Substitutions in a minibinder against a bacterial PTS EIIA type-2 domain

The starting design is an 87-residue helical minibinder that rests its second and third helices against the target, a bacterial PTS EIIA type-2 domain-containing protein. All structures and outcomes here come from computer modelling, and none has been verified by experiment.

Target sequence: MHILNTTQIHFDFIEDSIKANTVEDIFQHVEAGLKNLDNKIRFRRIKKILRLGHEETSYTIGNGVAVLNAKTFGVNRKVIGFLRLSKPVDFKADDGKQCDLIAVILSPQNHGPLHLRRLSRVSRLLKDTKIVDKLREAEDVDVLKILLGSPDAADNSKEVAKAA

Starting design: SAIAAFIAALIEMMEKEFEKKLKQAKGKAKENAKLLYKIYKGGLKALLKNPLFTDEEKYNEAIETDKVYLELLEEILEEQKKKEAAQ

Backbone model:
């Protein structure tokens, strides 16, 4: 059981080398990540909500970063994910930049305003250019997991050391 | 509708708070405050359009969302004050 601490963000899935040409392709990869995490998640509702949200907002926070997010009955606990794309995709960002770093935040509908708190924390993390530079410089998914994972990644137990 | 008018009034009230606090914000804190407001407003508009919520559920969540928004806005300004005091 994973419990989010006050200063630490736990990413439930981290994927690298994602090939996508459109935002819809990215929704497909989000679906795959969610199915690997829990195959009981209700994807059709989640994808519909994300697609509708994209019509209202670009999800972008600048500097090639997008934060896909929704409150939904499709999940029973919060899910936070991260995707690094092999090539940037156009999210119609206000700054005109295409996005290659994608965070995903899904909250149960009954978590209410906790969703705003989660979104604020993730967005502020990924607004930091030093962190974004390191995420883009990472050689592979194992380095991404270290950068986004526990501060004490060198002393993980066998049960939590499945990042590799 | 009554729920739409209520949510519009909440957003208008928070816009006033946002503008007031934004005058105190500089640099990165100003960018973070603008991002937070965009997220907050989008969230309430999405709540209004959500057909799976009753009006009572929308009222309750909107009220709680305003509380959290104000807390997060204050956190941004407090972090700015701490950084200024440390220099």
């Amino acid at each position: 059981m994973h419990i989010l601490n006050t200063t630490q963000i736990h990413f439930d899935f981290i994927e690298d080398s994602i090939k996508a040409n459109t935002v819809e392709d990215i929704f497909q990869h989000v679906e795959a990540g969610l199915k690997n995490l829990d195959n009981k998640i209700r994807f059709r509702r989640i994808k519909k909500i994300l697609r509708l949200g994209h019509e209202e907002t670009s999800y972008t926070i600048g500097n090639g970063v997008a934060v896909l997010n929704a409150k939904t009955f499709g999940v029973n606990r919060k899910v936070i994910g991260f995707l690094r794309l092999s090539k940037p995709v156009d999210f119609k960002a206000d700054d005109g930049k295409q996005c290659d770093l994608i965070a995903v935040i899904l909250s149960p509908q009954n978590h209410g305003p906790l969703h705003l708190r989660r979104l604020s924390r993730v967005s502020r993390l990924l607004k930091d250019t030093k962190i974004v530079d390191k995420l883009r410089e990472a050689e592979d998914v194992d380095v991404l997991k270290i950068l986004l994972g526990s501060p004490d990644a060198a002393d993980n137990s066998k049960e939590v050391a499945k990042a590799a | 509708s009554a729920i739409a008018a209520f949510i519009a009034a909440l957003i208008e009230m928070m816009e006033k708070e946002f503008e007031k606090k934004l005058k105190q914000a500089k640099g990165k804190a100003k960018e973070n405050a603008k991002l937070l407001y965009k997220i907050y407003k989008g969230g309430l508009k999405a709540l209004l359009k959500n057909p799976l919520f009753t009006d009572e559920e929308k009222y309750n969540e909107a009220i709680e969302t305003d509380k959290v928004y104000l807390e997060l806005l204050e956190e941004i300004l407090e972090e700015q004050k701490k950084k200024e005091a440390a220099q």

The center of the interface is largely nonpolar. Binder Leu36, Ile39, Val68 and Leu72 lie along the target helix that carries Pro113, Leu116, Leu119 and Ser120. Around them, binder Glu61, Glu71 and Glu79 form salt bridges with target Lys71, Arg117 and Arg124, respectively. Binder Leu35 meets target Ile61, and Leu52, in the loop between the two binder helices, leans on target Phe73. Each round makes one substitution in the parent sequence, meaning the best design so far, and is judged against it.

The first round changes glutamate 79 to aspartate, and the modelled interface holds steady. Both side chains form a salt bridge from the binder's third helix to target Arg124, so the shorter one appears to have enough reach. The parent keeps glutamate.

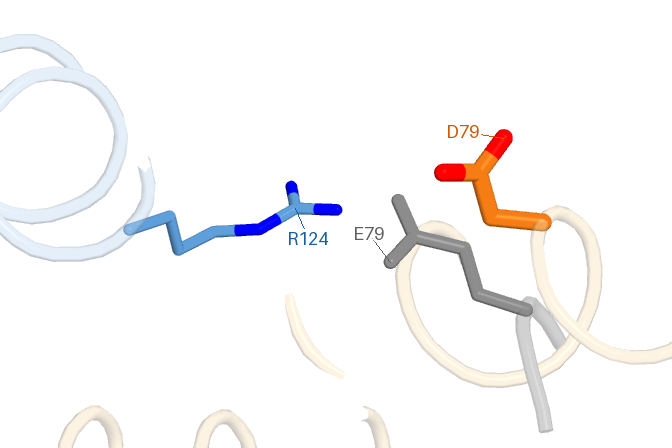
Glutamate 79 to aspartate beside target Arg124, with the old side chain in gray, the new one in orange and target residues in blue. These views use one predicted model apiece and draw its polar contacts as dashes; the text counts only contacts that most of the models share.

With leucine 36 changed to phenylalanine, the design is expected to be a weaker binder. Leu36, on the second helix, sits against target Leu116, whereas the variant cannot be placed reliably on the target. A rigid ring may be too bulky here, and leucine stays.

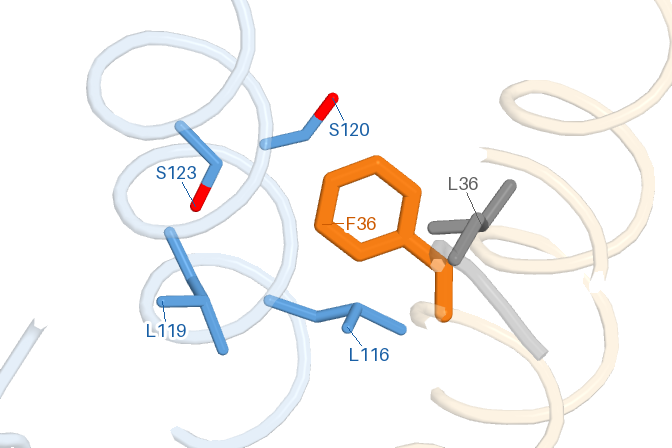
Leucine 36 to phenylalanine, with target Leu116, Leu119, Ser120 and Ser123.

Next comes tyrosine 69 to leucine, and the modelled interface deteriorates. Tyr69, on the third helix, only grazes target Leu116, yet the model is unsure how the leucine variant docks. So light a contact does not explain the loss, and the substitution is dropped.

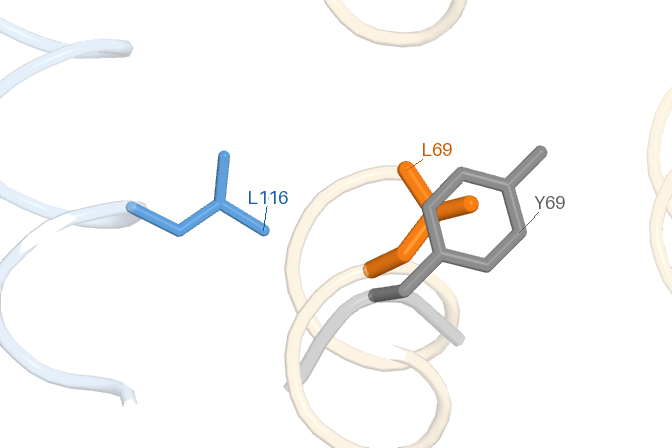
Tyrosine 69 to leucine near target Leu116.

Changing glutamate 79 to asparagine gives what is expected to be a much weaker binder. The parent has its salt bridge to target Arg124, while the variant has no dependable placement. Asparagine is about the size of the tolerated aspartate but is neutral, which suggests that negative charge matters more than length here. Glu79 remains.

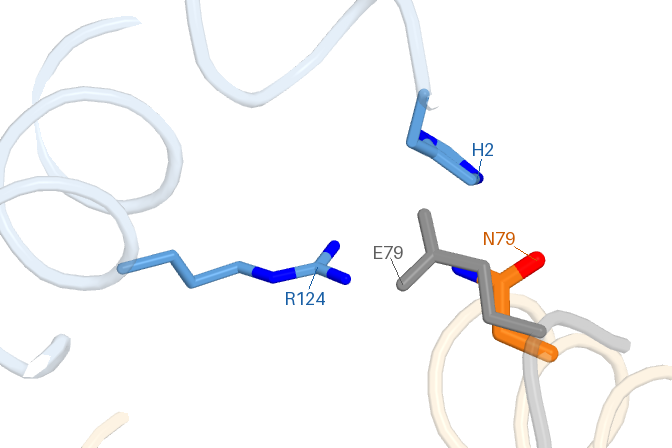
Glutamate 79 to asparagine, with target His2 and Arg124.

When leucine 72 goes to phenylalanine, the modelled interface deteriorates sharply. Leu72 reaches from the third helix to target Leu116, Arg117 and Ser120, and with the ring in its place the model finds no convincing arrangement. The site seems to suit the particular size and shape of leucine, which is retained.

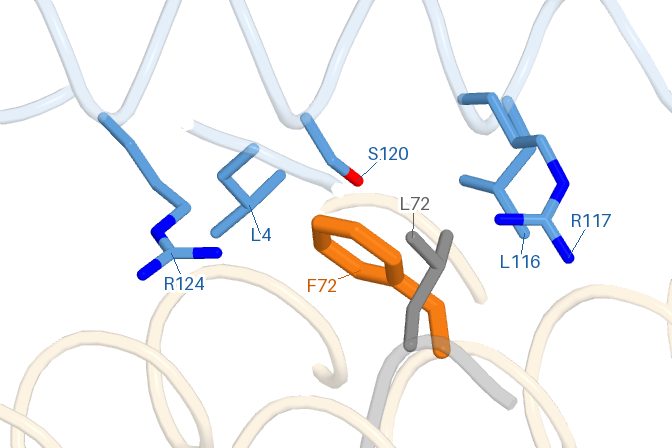
Leucine 72 to phenylalanine among target Leu4, Leu116, Arg117, Ser120 and Arg124.

The following round changes asparagine 32 to aspartate, and the modelled interface improves greatly. Asn32, on the second helix, only brushes target Arg124 and Lys127, but Asp32 lies against Arg124 and forms a salt bridge with it. The shape hardly changes, so the gain probably comes from placing a negative charge at this basic patch. Binder Leu35 also picks up target Ser123. The gain comes despite binder Lys28 now lying near the like-charged Arg124, and despite binder Leu36 and Leu72 losing touch with target Leu116 and Ser120, respectively. Asp32 enters the parent sequence.

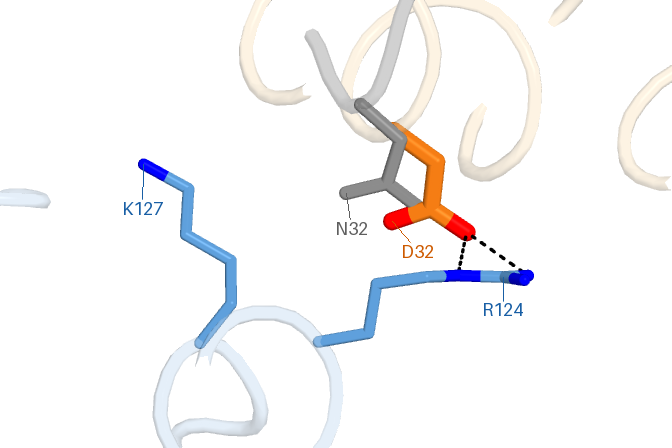
Asparagine 32 to aspartate beside target Arg124 and Lys127.

The variant with leucine 72 changed to serine is expected to be a far weaker binder. In the parent, Leu72 still covers target Leu116 and Arg117, while the serine variant's position on the target is uncertain. A small polar group presumably leaves this surface unfilled. Taken with phenylalanine, this points to a need for a medium-sized aliphatic side chain, and Leu72 stays.

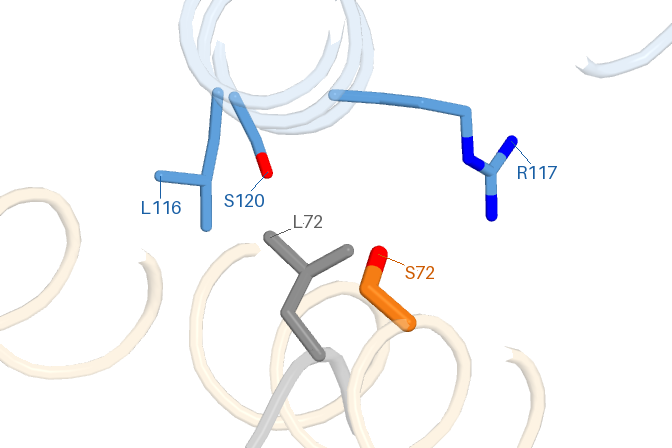
Leucine 72 to serine, with target Leu116, Arg117 and Ser120.

After isoleucine 76 is changed to glutamine, the modelled interface deteriorates. Ile76, on the third helix, makes glancing contact with target Arg124, and Gln76 has no consistent partner on the target. Binder Lys49 gains a contact with target Leu52, but the design still falls behind. These small shifts do not clearly account for the result, and the parent keeps isoleucine.

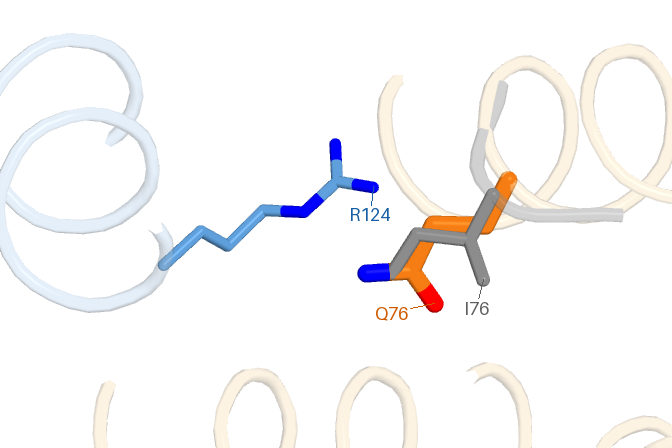
Isoleucine 76 to glutamine near target Arg124.

Changing threonine 65 to tryptophan leaves predicted binding about the same. Thr65, on the third helix, skims target Pro113 and Leu116, whereas the indole ring lies against His115 and Leu116. There is apparently room for a large group, but the added contact brings no clear benefit and is not carried forward.

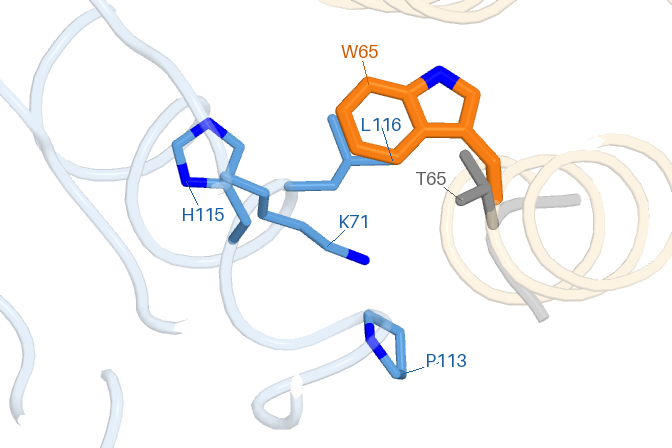
Threonine 65 to tryptophan, with target Lys71, Pro113, His115 and Leu116.

With alanine 46 changed to valine, the design is expected to be a much stronger binder. Ala46, late in the second helix, hardly reaches target Gly53 and Glu56. Valine's branched side chain settles against target Leu52, and binder Lys49 comes to rest on the same residue. Since that Lys49 contact also appears in the Gln76 variant, valine's own cover of the nonpolar leucine is the likelier source of the gain. Val46 joins Asp32 in the parent sequence.

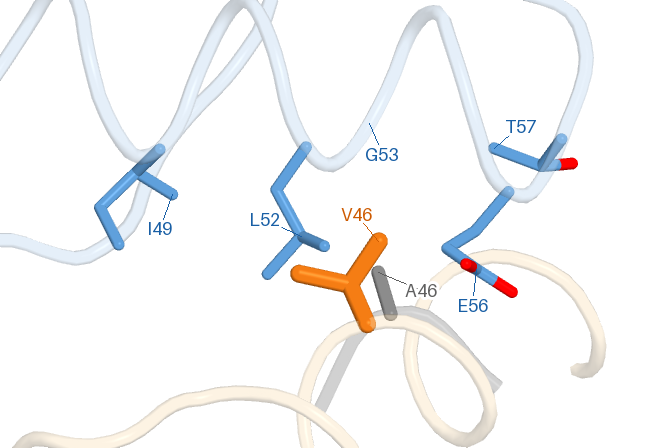
Alanine 46 to valine, facing target Ile49, Leu52, Gly53, Glu56 and Thr57.

For valine 68 to alanine, the modelled interface is neither better nor worse. In this parent, Val68 on the third helix touches target Pro113 and Leu116, and alanine keeps only Pro113. Binder Leu36 regains target Leu116, perhaps in compensation, while binder Leu52 leaves target Phe73 and binder Glu71 loses its salt bridge to target Arg117. The parent retains valine.

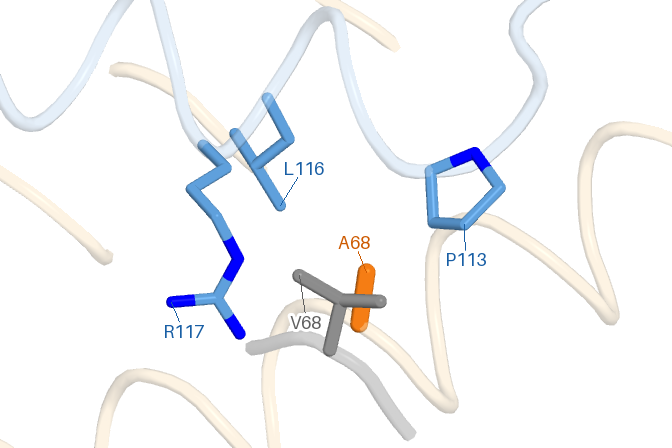
Valine 68 to alanine, with target Pro113, Leu116 and Arg117.

The binder's leucine 52 is then changed to glutamate, and the modelled interface improves. From the loop, leucine simply rests on target Phe73. Glutamate keeps that contact, lies against target Thr72 and forms a salt bridge with target Arg45. It also hydrogen bonds to Thr72 and the Phe73 backbone, while its own backbone bonds to target Gln109. The rest of the loop engages too: binder Asn50 hydrogen bonds to the backbone of target Lys71, binder Pro51 meets target Ile49, and binder Phe53 lies against Lys71. A carboxylate seems to anchor the loop through polar partners that leucine cannot use, and Glu52 is carried forward.

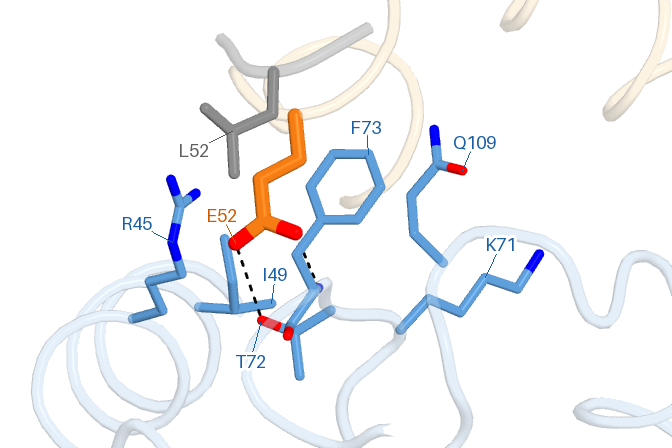
Binder leucine 52 to glutamate among target Arg45, Ile49, Lys71, Thr72, Phe73 and Gln109.

Lysine 38 to tryptophan makes little difference to the modelled interface. Lys38, on the second helix, hydrogen bonds to the backbone of target Thr60, and tryptophan gives this up for faint contact with Thr57 and Thr60. The bond appears dispensable, but nothing is gained and lysine stays.

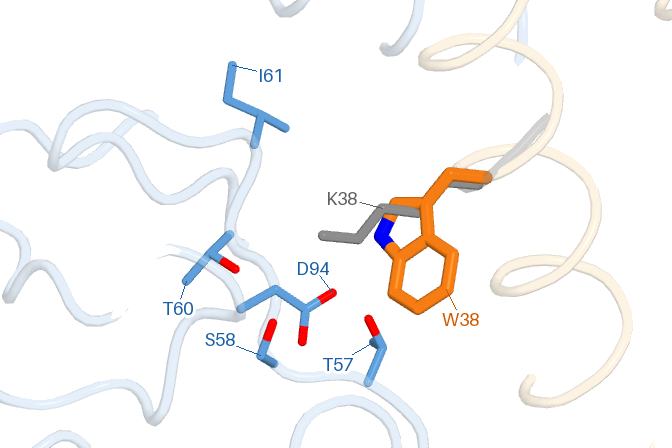
Lysine 38 to tryptophan, with target Thr57, Ser58, Thr60, Ile61 and Asp94.

A design with glycine 42 changed to asparagine is expected to bind about as well as the parent. Gly42, a turn further along the same helix, scarcely meets target Thr57. Asparagine rests on it and hydrogen bonds to the backbone of target Ser58, and binder Lys45 reaches Thr57 too. The contacts do not reveal why this earns nothing, and glycine is kept.

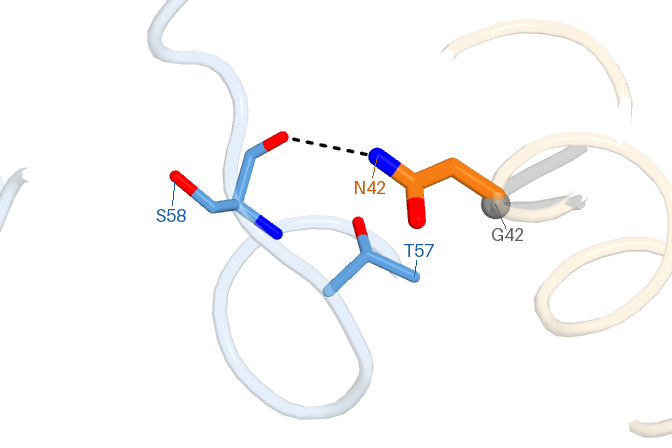
Glycine 42 to asparagine beside target Thr57 and Ser58.

When glutamate 71 becomes arginine, the modelled interface is essentially unchanged. The salt bridge from the third helix to target Arg117 gives way to a marginal contact. Since even a reversed charge is tolerated, this pairing probably contributes little, perhaps because binder Glu75 also pairs with Arg117. The substitution is not adopted.

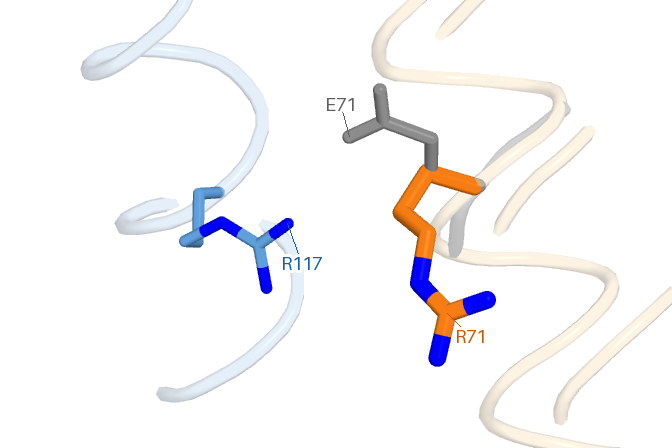
Glutamate 71 to arginine near target Arg117.

Changing glutamate 71 to aspartate leaves predicted binding level with the parent. The shorter acid preserves the salt bridge to target Arg117. Keeping and losing the bridge thus give similar results, which suggests a permissive position, and Glu71 remains.

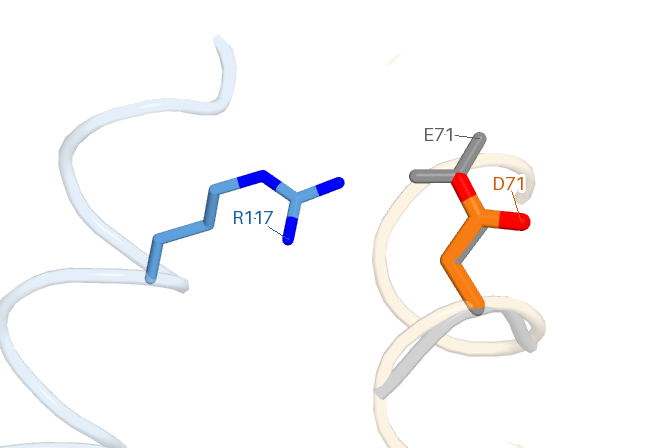
Glutamate 71 to aspartate near target Arg117.

With glutamate 75 changed to tyrosine, the modelled interface shows no clear change. Glu75, on the third helix, forms a salt bridge with target Arg117, whereas tyrosine only just reaches target Arg124. Binder Leu72 also loses contact with Arg117. Binder Glu71 may be enough to partner that arginine, and the parent is left as it is.

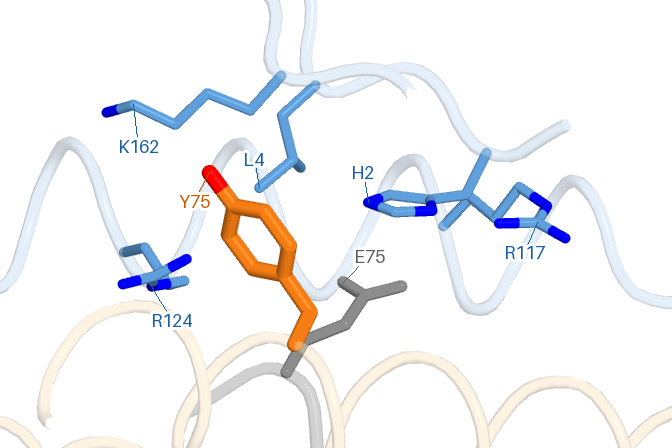
Glutamate 75 to tyrosine, with target His2, Leu4, Arg117, Arg124 and Lys162.

The best design overall carries asparagine 32 to aspartate, alanine 46 to valine and leucine 52 to glutamate. Its interface is modelled with confidence, and it is expected to be a much stronger binder than the starting design.

Final design: SAIAAFIAALIEMMEKEFEKKLKQAKGKAKEDAKLLYKIYKGGLKVLLKNPEFTDEEKYNEAIETDKVYLELLEEILEEQKKKEAAQ

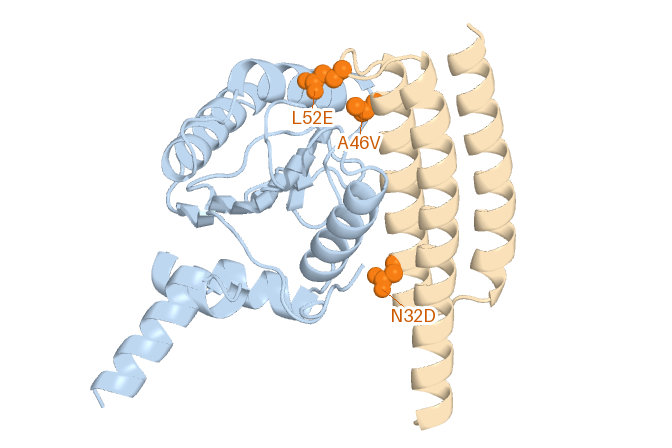
The final complex, with the target in pale blue, the binder in pale orange and the side chains that differ from the start as orange spheres.

The predictions favor a binder with well-fitted aliphatic side chains and acids at particular sites around them. Target Arg124 is best met by negative charge at binder positions 32 and 79, with either acid serving at 79. Binder position 52 favors glutamate, which engages target Arg45, Thr72 and Phe73. The main nonpolar preferences are leucine at binder position 72, over target Leu116 and Arg117, and valine at 46, against target Leu52. Binder Leu35, Ile39 and Glu61 also sit in the interface, though their importance is untested.

The modelling argues against phenylalanine at binder positions 36 and 72, serine at 72 and a neutral amide at 32 or 79. Tyr69 and Ile76 are also preferred to the replacements tried, despite their light contact with the target. Binder positions 38, 42, 65, 68, 71 and 75 tolerate the single substitutions tried, and the extra contacts made at 42 and 65 bring no predicted gain.